Engineer: The target is bacterial methylmalonyl-CoA epimerase: MLRLHHFGITAHSLEETIQWYSKNLGFTYDYTYEVEALKMKAAFMSLGEFRLEIFEVENAEPMPTYRNEVATNIQVRGLNHIALAVEDIETTVHTLKQQGIEFVTDLAEIPNSQGERYTFFKDNNGVLIELFQPNPSNDKGVT

The starting minibinder is: MSPEEREAEALRAELRRLLAELERLPPGSPEDERAAREFWEALRRLANIHMRQGKQVPMKLVFEVAVGKGMTKAEYLAIAREVLAAVSQ

The two are predicted to dock like this:
């Protein structure tokens, strides 16, 4: 049986990104590995059972600017963003703002979702991250 | 004292004990390898406590302790001493 295991991102700085995710989003640093043939260093971090893989590669190209905003990011086919579920999105937004995080959208409701709310911010590399407050009536597979 | 601060203090004590052990063990012996692995595990846990608190951690040095490849025992010990000093405050 398949289950979701992790997402990967390419970062400007492995060290800075590990510390950013630990401080701001509560991820735990697990370990680092290298693949010399690719001139690559990587780390895994954990948040509960979910893992994040962070790559640092020599001379990686900068992230295209279309990925900095939701409206432009959705115009390109492929993977879009990651989302983190929260129980109280208003409290979480307040906390992250106090930590210095800038949100790129206002808090809003998903149409026809019966009250599911979301907002977006960016990590220290400009990667879009969604905060999502589900309506428990819509959650499937949660028991 | 909070449970997290108690854990941090226990980890610092463990790191100091392991460093002293590493300083006297022959390079590459089974006990040297065990002590190095235990040092890494304790360091990783303490580094995570620091990062959650927003403290700076010299992650480049943490990476070198984790990998350990291509360095002499003396170079490894110098890095281990430096990182322990950084996380002991």

Analyst: All structures and binding outcomes here are computed, and none is measured.

Engineer: What does G54Q/M59T do to the binder?

Analyst: It scores far below the starting design, with no reliable placement on the target. The binder's Met59, in helix 3, lies against the target's Glu15, Ile18, Gln19 and Tyr29, while loop residue Gly54 grazes target Lys23. Threonine may be too short, or the loop may need glycine's flexibility; the pair leaves this unresolved.

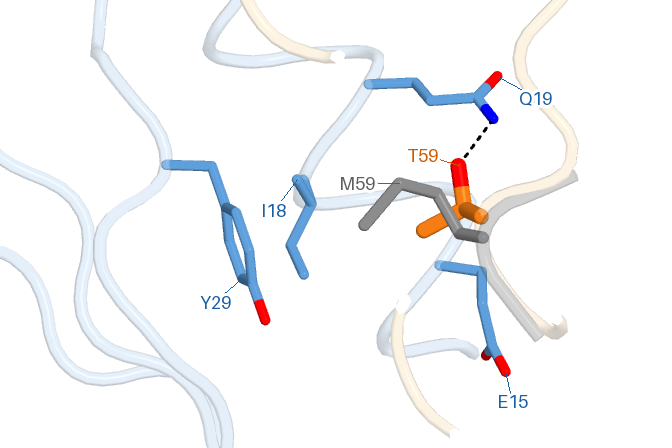
M59T near target Glu15, Ile18, Gln19 and Tyr29, with the old side chain gray, the new one orange and target residues blue. Each close-up shows one of several predicted models, with close polar atoms joined by dashes; the description keeps to bonds found in a majority of the models.

Engineer: And F63L, also in helix 3?

Analyst: Predicted affinity is essentially unchanged. Leucine keeps phenylalanine's contacts with target Leu14, Ile18, Tyr29 and Thr32, and adds Glu15. This largely hydrophobic patch apparently doesn't require an aromatic ring. The starting design stays.

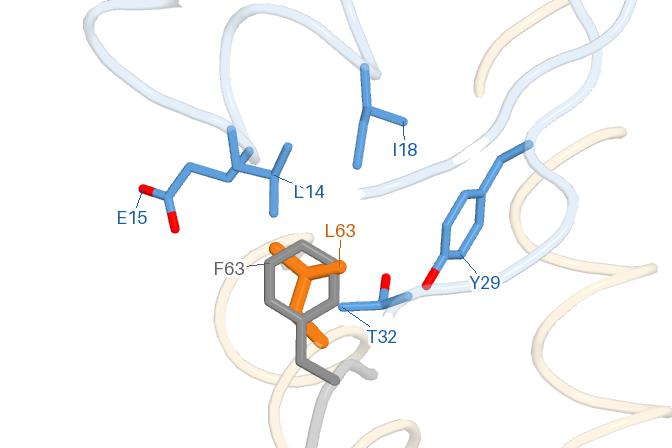
F63L beside target Leu14, Glu15, Ile18, Tyr29 and Thr32.

Engineer: What about K55R, in the loop?

Analyst: It scores about level, so it isn't kept. Both residues are positively charged, and each only brushes target Gln19.

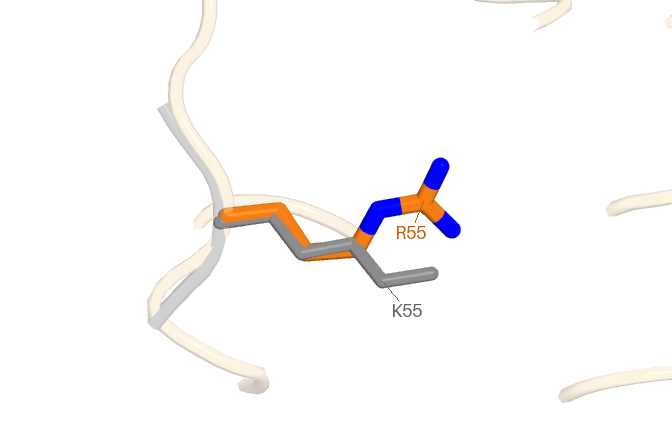
K55R, with no target residue close enough to draw.

Engineer: How does M59F fare?

Analyst: Predicted binding hardly moves, and methionine stays. Phenylalanine covers the same target residues, suggesting that another large hydrophobic side chain fits. However, its backbone hydrogen bond to target Glu15 disappears, as does binder Phe63's contact with target Tyr29.

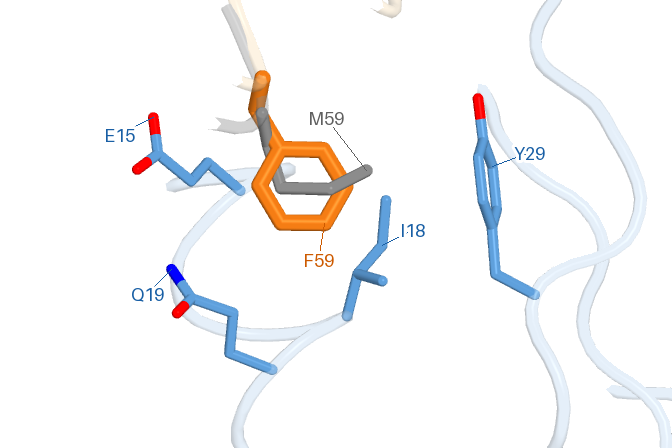
M59F against target Glu15, Ile18, Gln19 and Tyr29.

Engineer: What happens with N48H/F63Y?

Analyst: Predicted affinity is far lower, and the binding geometry becomes uncertain. Binder Asn48, in helix 2, rests against target Thr28 and Tyr29 and hydrogen-bonds to Tyr29's backbone. Histidine might disrupt that, while tyrosine at 63 brings a hydroxyl toward a hydrophobic patch. Either could be responsible.

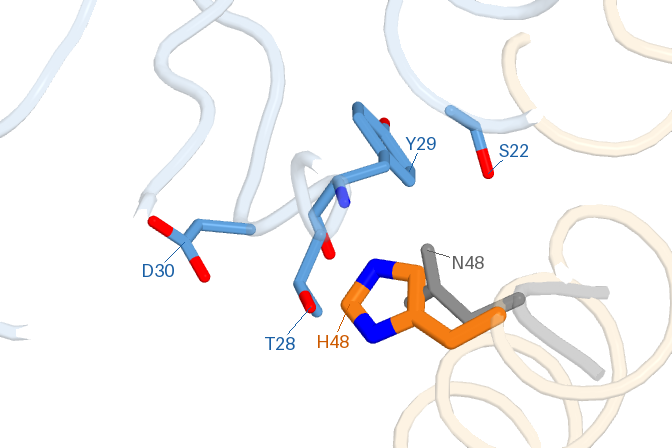
N48H laid onto the earlier design's pose, near target Ser22, Thr28, Tyr29 and Asp30.

Engineer: And P58L?

Analyst: It is predicted to weaken binding, leaving no trustworthy pose. Binder Pro58 has only a glancing contact with target Glu15, so its rigidity may be what matters, holding the loop that leads into Met59.

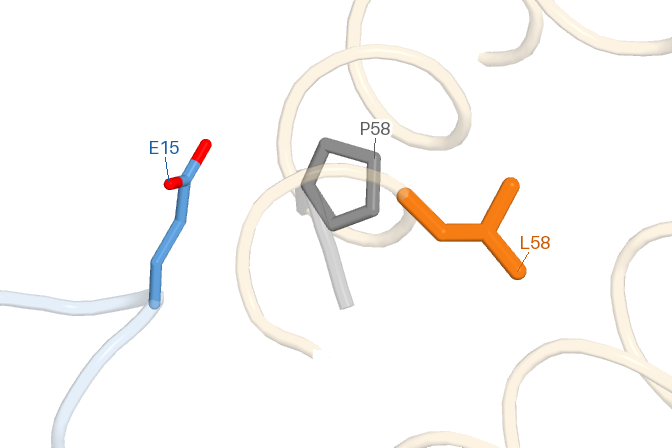
P58L near target Glu15.

Engineer: What does N48D/G54I give?

Analyst: This mutant scores far below the starting design and has no dependable pose. Aspartate lacks the amide that lets Asn48 donate a hydrogen bond to the target backbone, and isoleucine restricts the loop at Gly54. Their effects can't be separated.

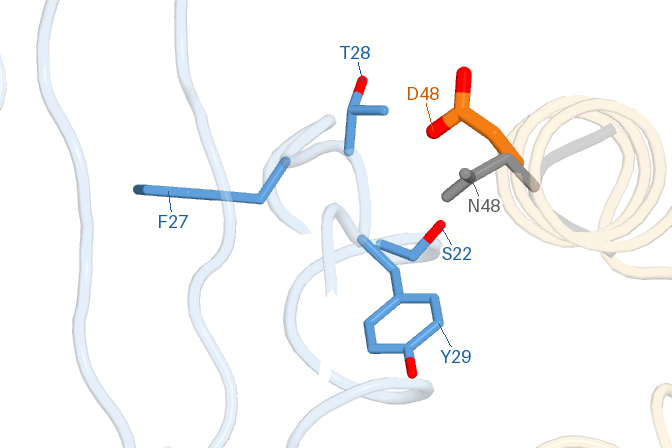
N48D laid onto the earlier design's pose, near target Ser22, Phe27, Thr28 and Tyr29.

Engineer: How about R44G/R52T, both in helix 2?

Analyst: Together they are predicted to destabilize the complex severely, and its arrangement is unclear. Binder Arg44 lies along target Tyr29 and Asp30 and hydrogen-bonds to Tyr29's backbone, whereas Arg52 only skims target Ser22 and Thr28. Glycine removes a side chain and can loosen a helix, but threonine may contribute too.

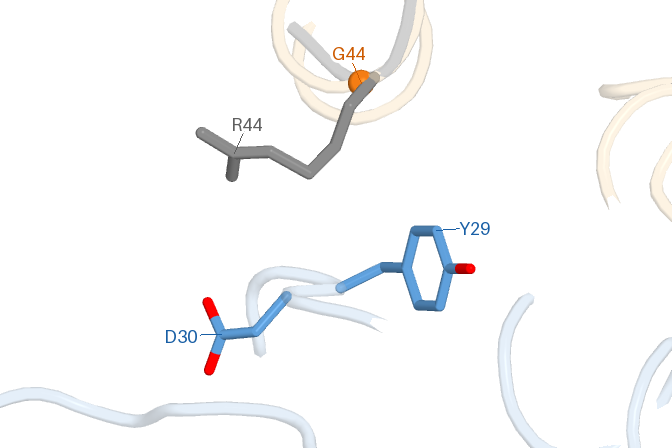
R44G laid onto the earlier design's pose, beside target Tyr29 and Asp30.

Engineer: What about A66Q, in helix 3?

Analyst: It is predicted to strengthen binding and becomes the best design so far. Alanine makes no lasting target contact. Glutamine reaches the target's Tyr31 and Thr32, hydrogen-bonding to Tyr29 and to Thr32's backbone. Its length and amide seem well suited to this strand's polar groups.

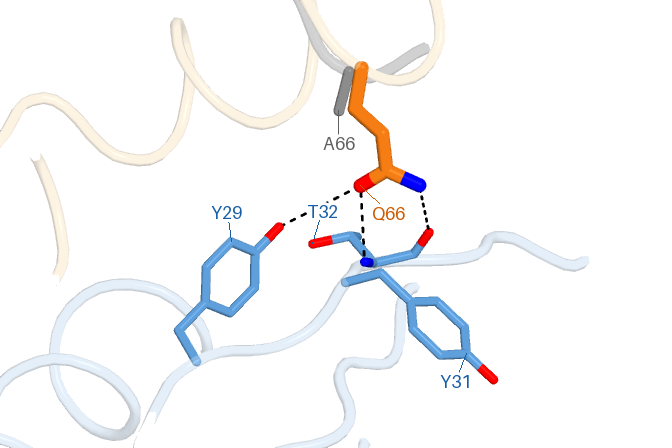
A66Q with target Tyr29, Tyr31 and Thr32.

Engineer: With Gln66 in place, what does Y76L do?

Analyst: It scores about the same as the best design so far and is dropped. Neither residue at this helix 4 position engages the target steadily. A salt bridge appears between binder Lys69 and target Glu36, without a net predicted gain.

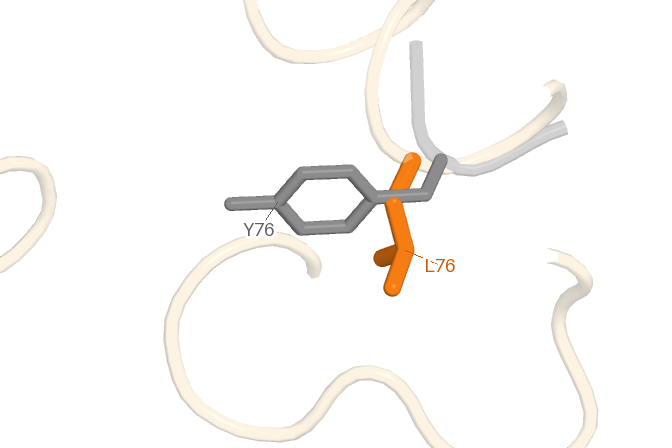
Y76L, with no target residue within drawing range.

Engineer: And R6E/M59F?

Analyst: Predicted affinity is lower. Phe59 keeps methionine's neighbours, but the binder's backbone hydrogen bonds from position 59 to target Glu15 and from Val57 to target Gln19 are lost. Position 6, in helix 1, stays off the interface. M59F was neutral before Gln66 arrived, so the charge reversal, the new background or the combination could be responsible.

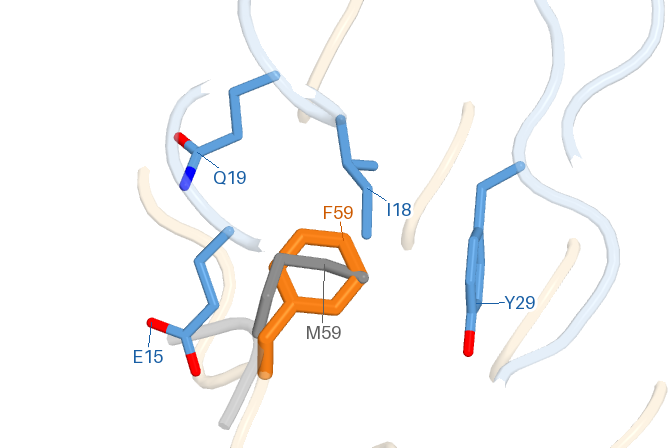
M59F among target Glu15, Ile18, Gln19 and Tyr29.

Engineer: What comes of P58N/K60Y?

Analyst: The pair scores far below the best design so far, with no credible placement. Binder Pro58 and Lys60 both sit at the fringe of target Glu15. Losing proline's rigidity could matter, as with P58L, and so could losing a positive charge near glutamate.

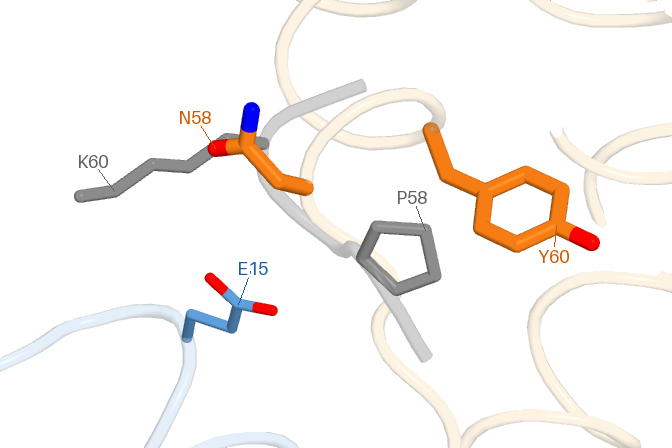
P58N/K60Y near target Glu15.

Engineer: What does N48H do alone?

Analyst: It is predicted to weaken binding sharply, again without a reliable pose. So histidine alone is enough to do harm in this background. Along with the aspartate mutant, this suggests that asparagine's compact, neutral amide suits the backbone of target Tyr29.

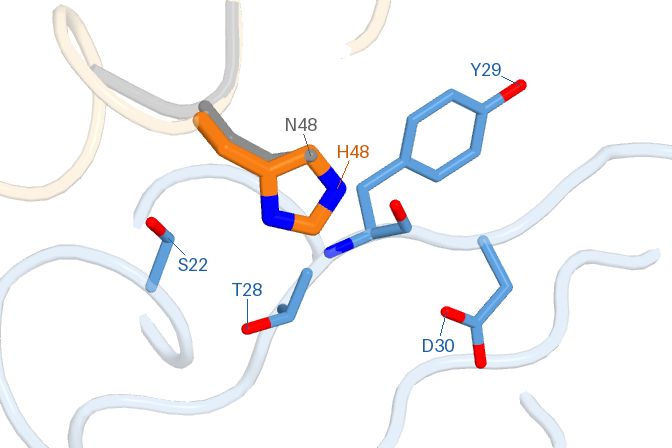
N48H laid onto the earlier design's pose, beside target Ser22, Thr28, Tyr29 and Asp30.

Engineer: And H50K, in helix 2?

Analyst: It scores above the best design so far and is carried forward with Gln66. Neither histidine nor lysine contacts the target consistently, so the interface doesn't explain the gain.

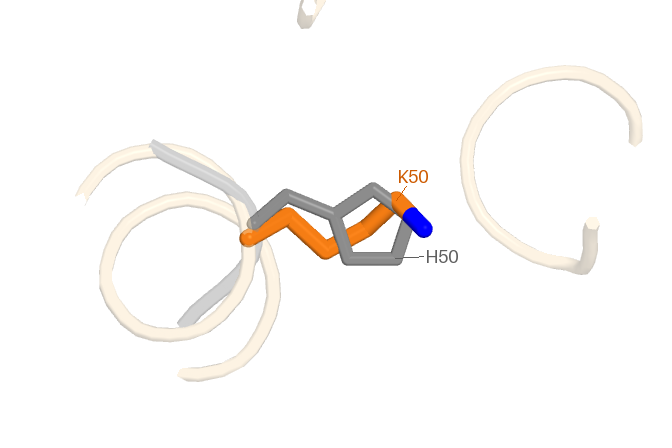
H50K, with no target residue near enough to show.

Engineer: How does V62D/Q66S fare, in helix 3?

Analyst: Predicted affinity is much lower. Serine loses Gln66's target contacts, and position 62 goes from brushing target Tyr29 to brushing Glu34, whose charge could repel aspartate. The binder appears to shift: its Arg44 loses the bond to target Tyr29, its Phe63 leaves target Leu14 and Ile18, and its Val65 meets target Tyr33 and Glu34. Neither mutation can be blamed alone.

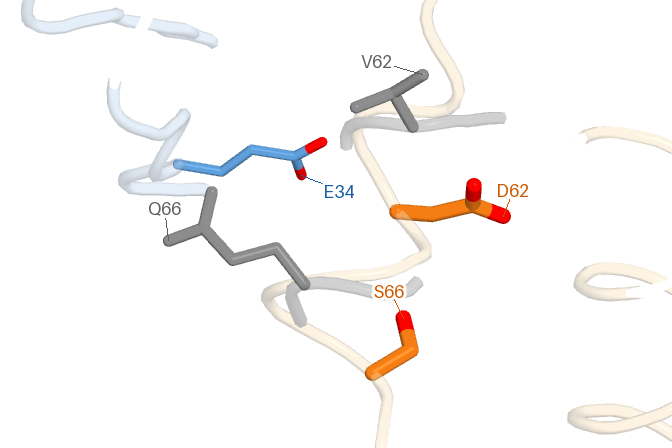
V62D/Q66S near target Glu34, with the old binder laid onto the new pose.

Engineer: What about R52K/G68P?

Analyst: The pair is predicted to stabilize the complex and is kept. In the best design so far, binder Arg52 has a backbone hydrogen bond with target Ser22. Lysine retains it, nestles against target Ser22 and Thr28, and hydrogen-bonds to Thr28. Like glycine, Pro68 makes no steady target contact, though it may stiffen its loop. Either mutation could supply the gain.

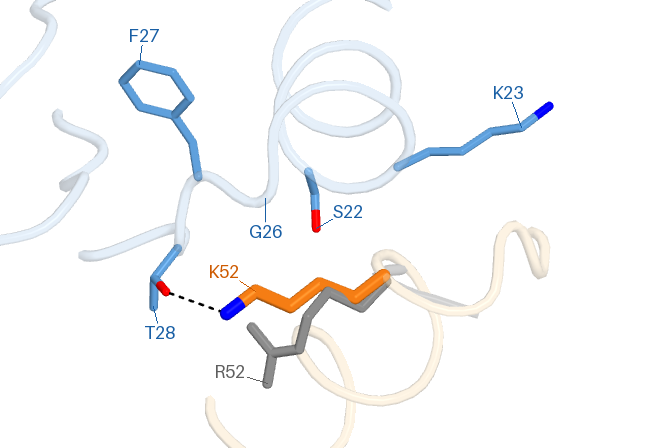
R52K near target Ser22, Lys23, Gly26, Phe27 and Thr28.

Engineer: Which design is best overall?

Analyst: The one carrying H50K/R52K/A66Q/G68P, which scores far above the start and has a confidently predicted interface: MSPEEREAEALRAELRRLLAELERLPPGSPEDERAAREFWEALRRLANIKMKQGKQVPMKLVFEVQVPKGMTKAEYLAIAREVLAAVSQ

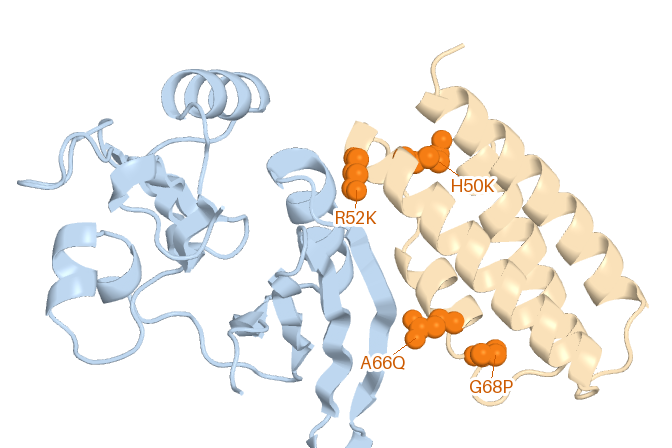
The final complex, with the target pale blue, the binder pale orange and side chains that differ from the start as orange spheres.

Engineer: So what does this target want from a binder?

Analyst: The predictions favor hydrogen bonding along the target's strand from Thr28 to Thr32, supplied by the binder's long Arg44, compact Asn48, Lys52 and Gln66. Asparagine at 48 and glutamine at 66 have the most direct support. Binder Trp40 adds an aromatic contact with target Tyr31.

Around target Leu14, Ile18 and Tyr29, they favor large hydrophobic side chains: binder Met51, Met59, and phenylalanine or leucine at 63. Binder Val57 and Met59 add backbone hydrogen bonds to target Gln19 and Glu15, while Lys69 pairs with target Glu34 and Glu36. Lys50 is favored for reasons the contacts don't reveal.

The predictions argue against histidine at binder position 48 and against replacing Pro58. With less certainty, since these changes come in pairs, they also disfavor replacing Gly54, shortening Arg44, Met59 or Gln66, and placing aspartate at 48 or 62.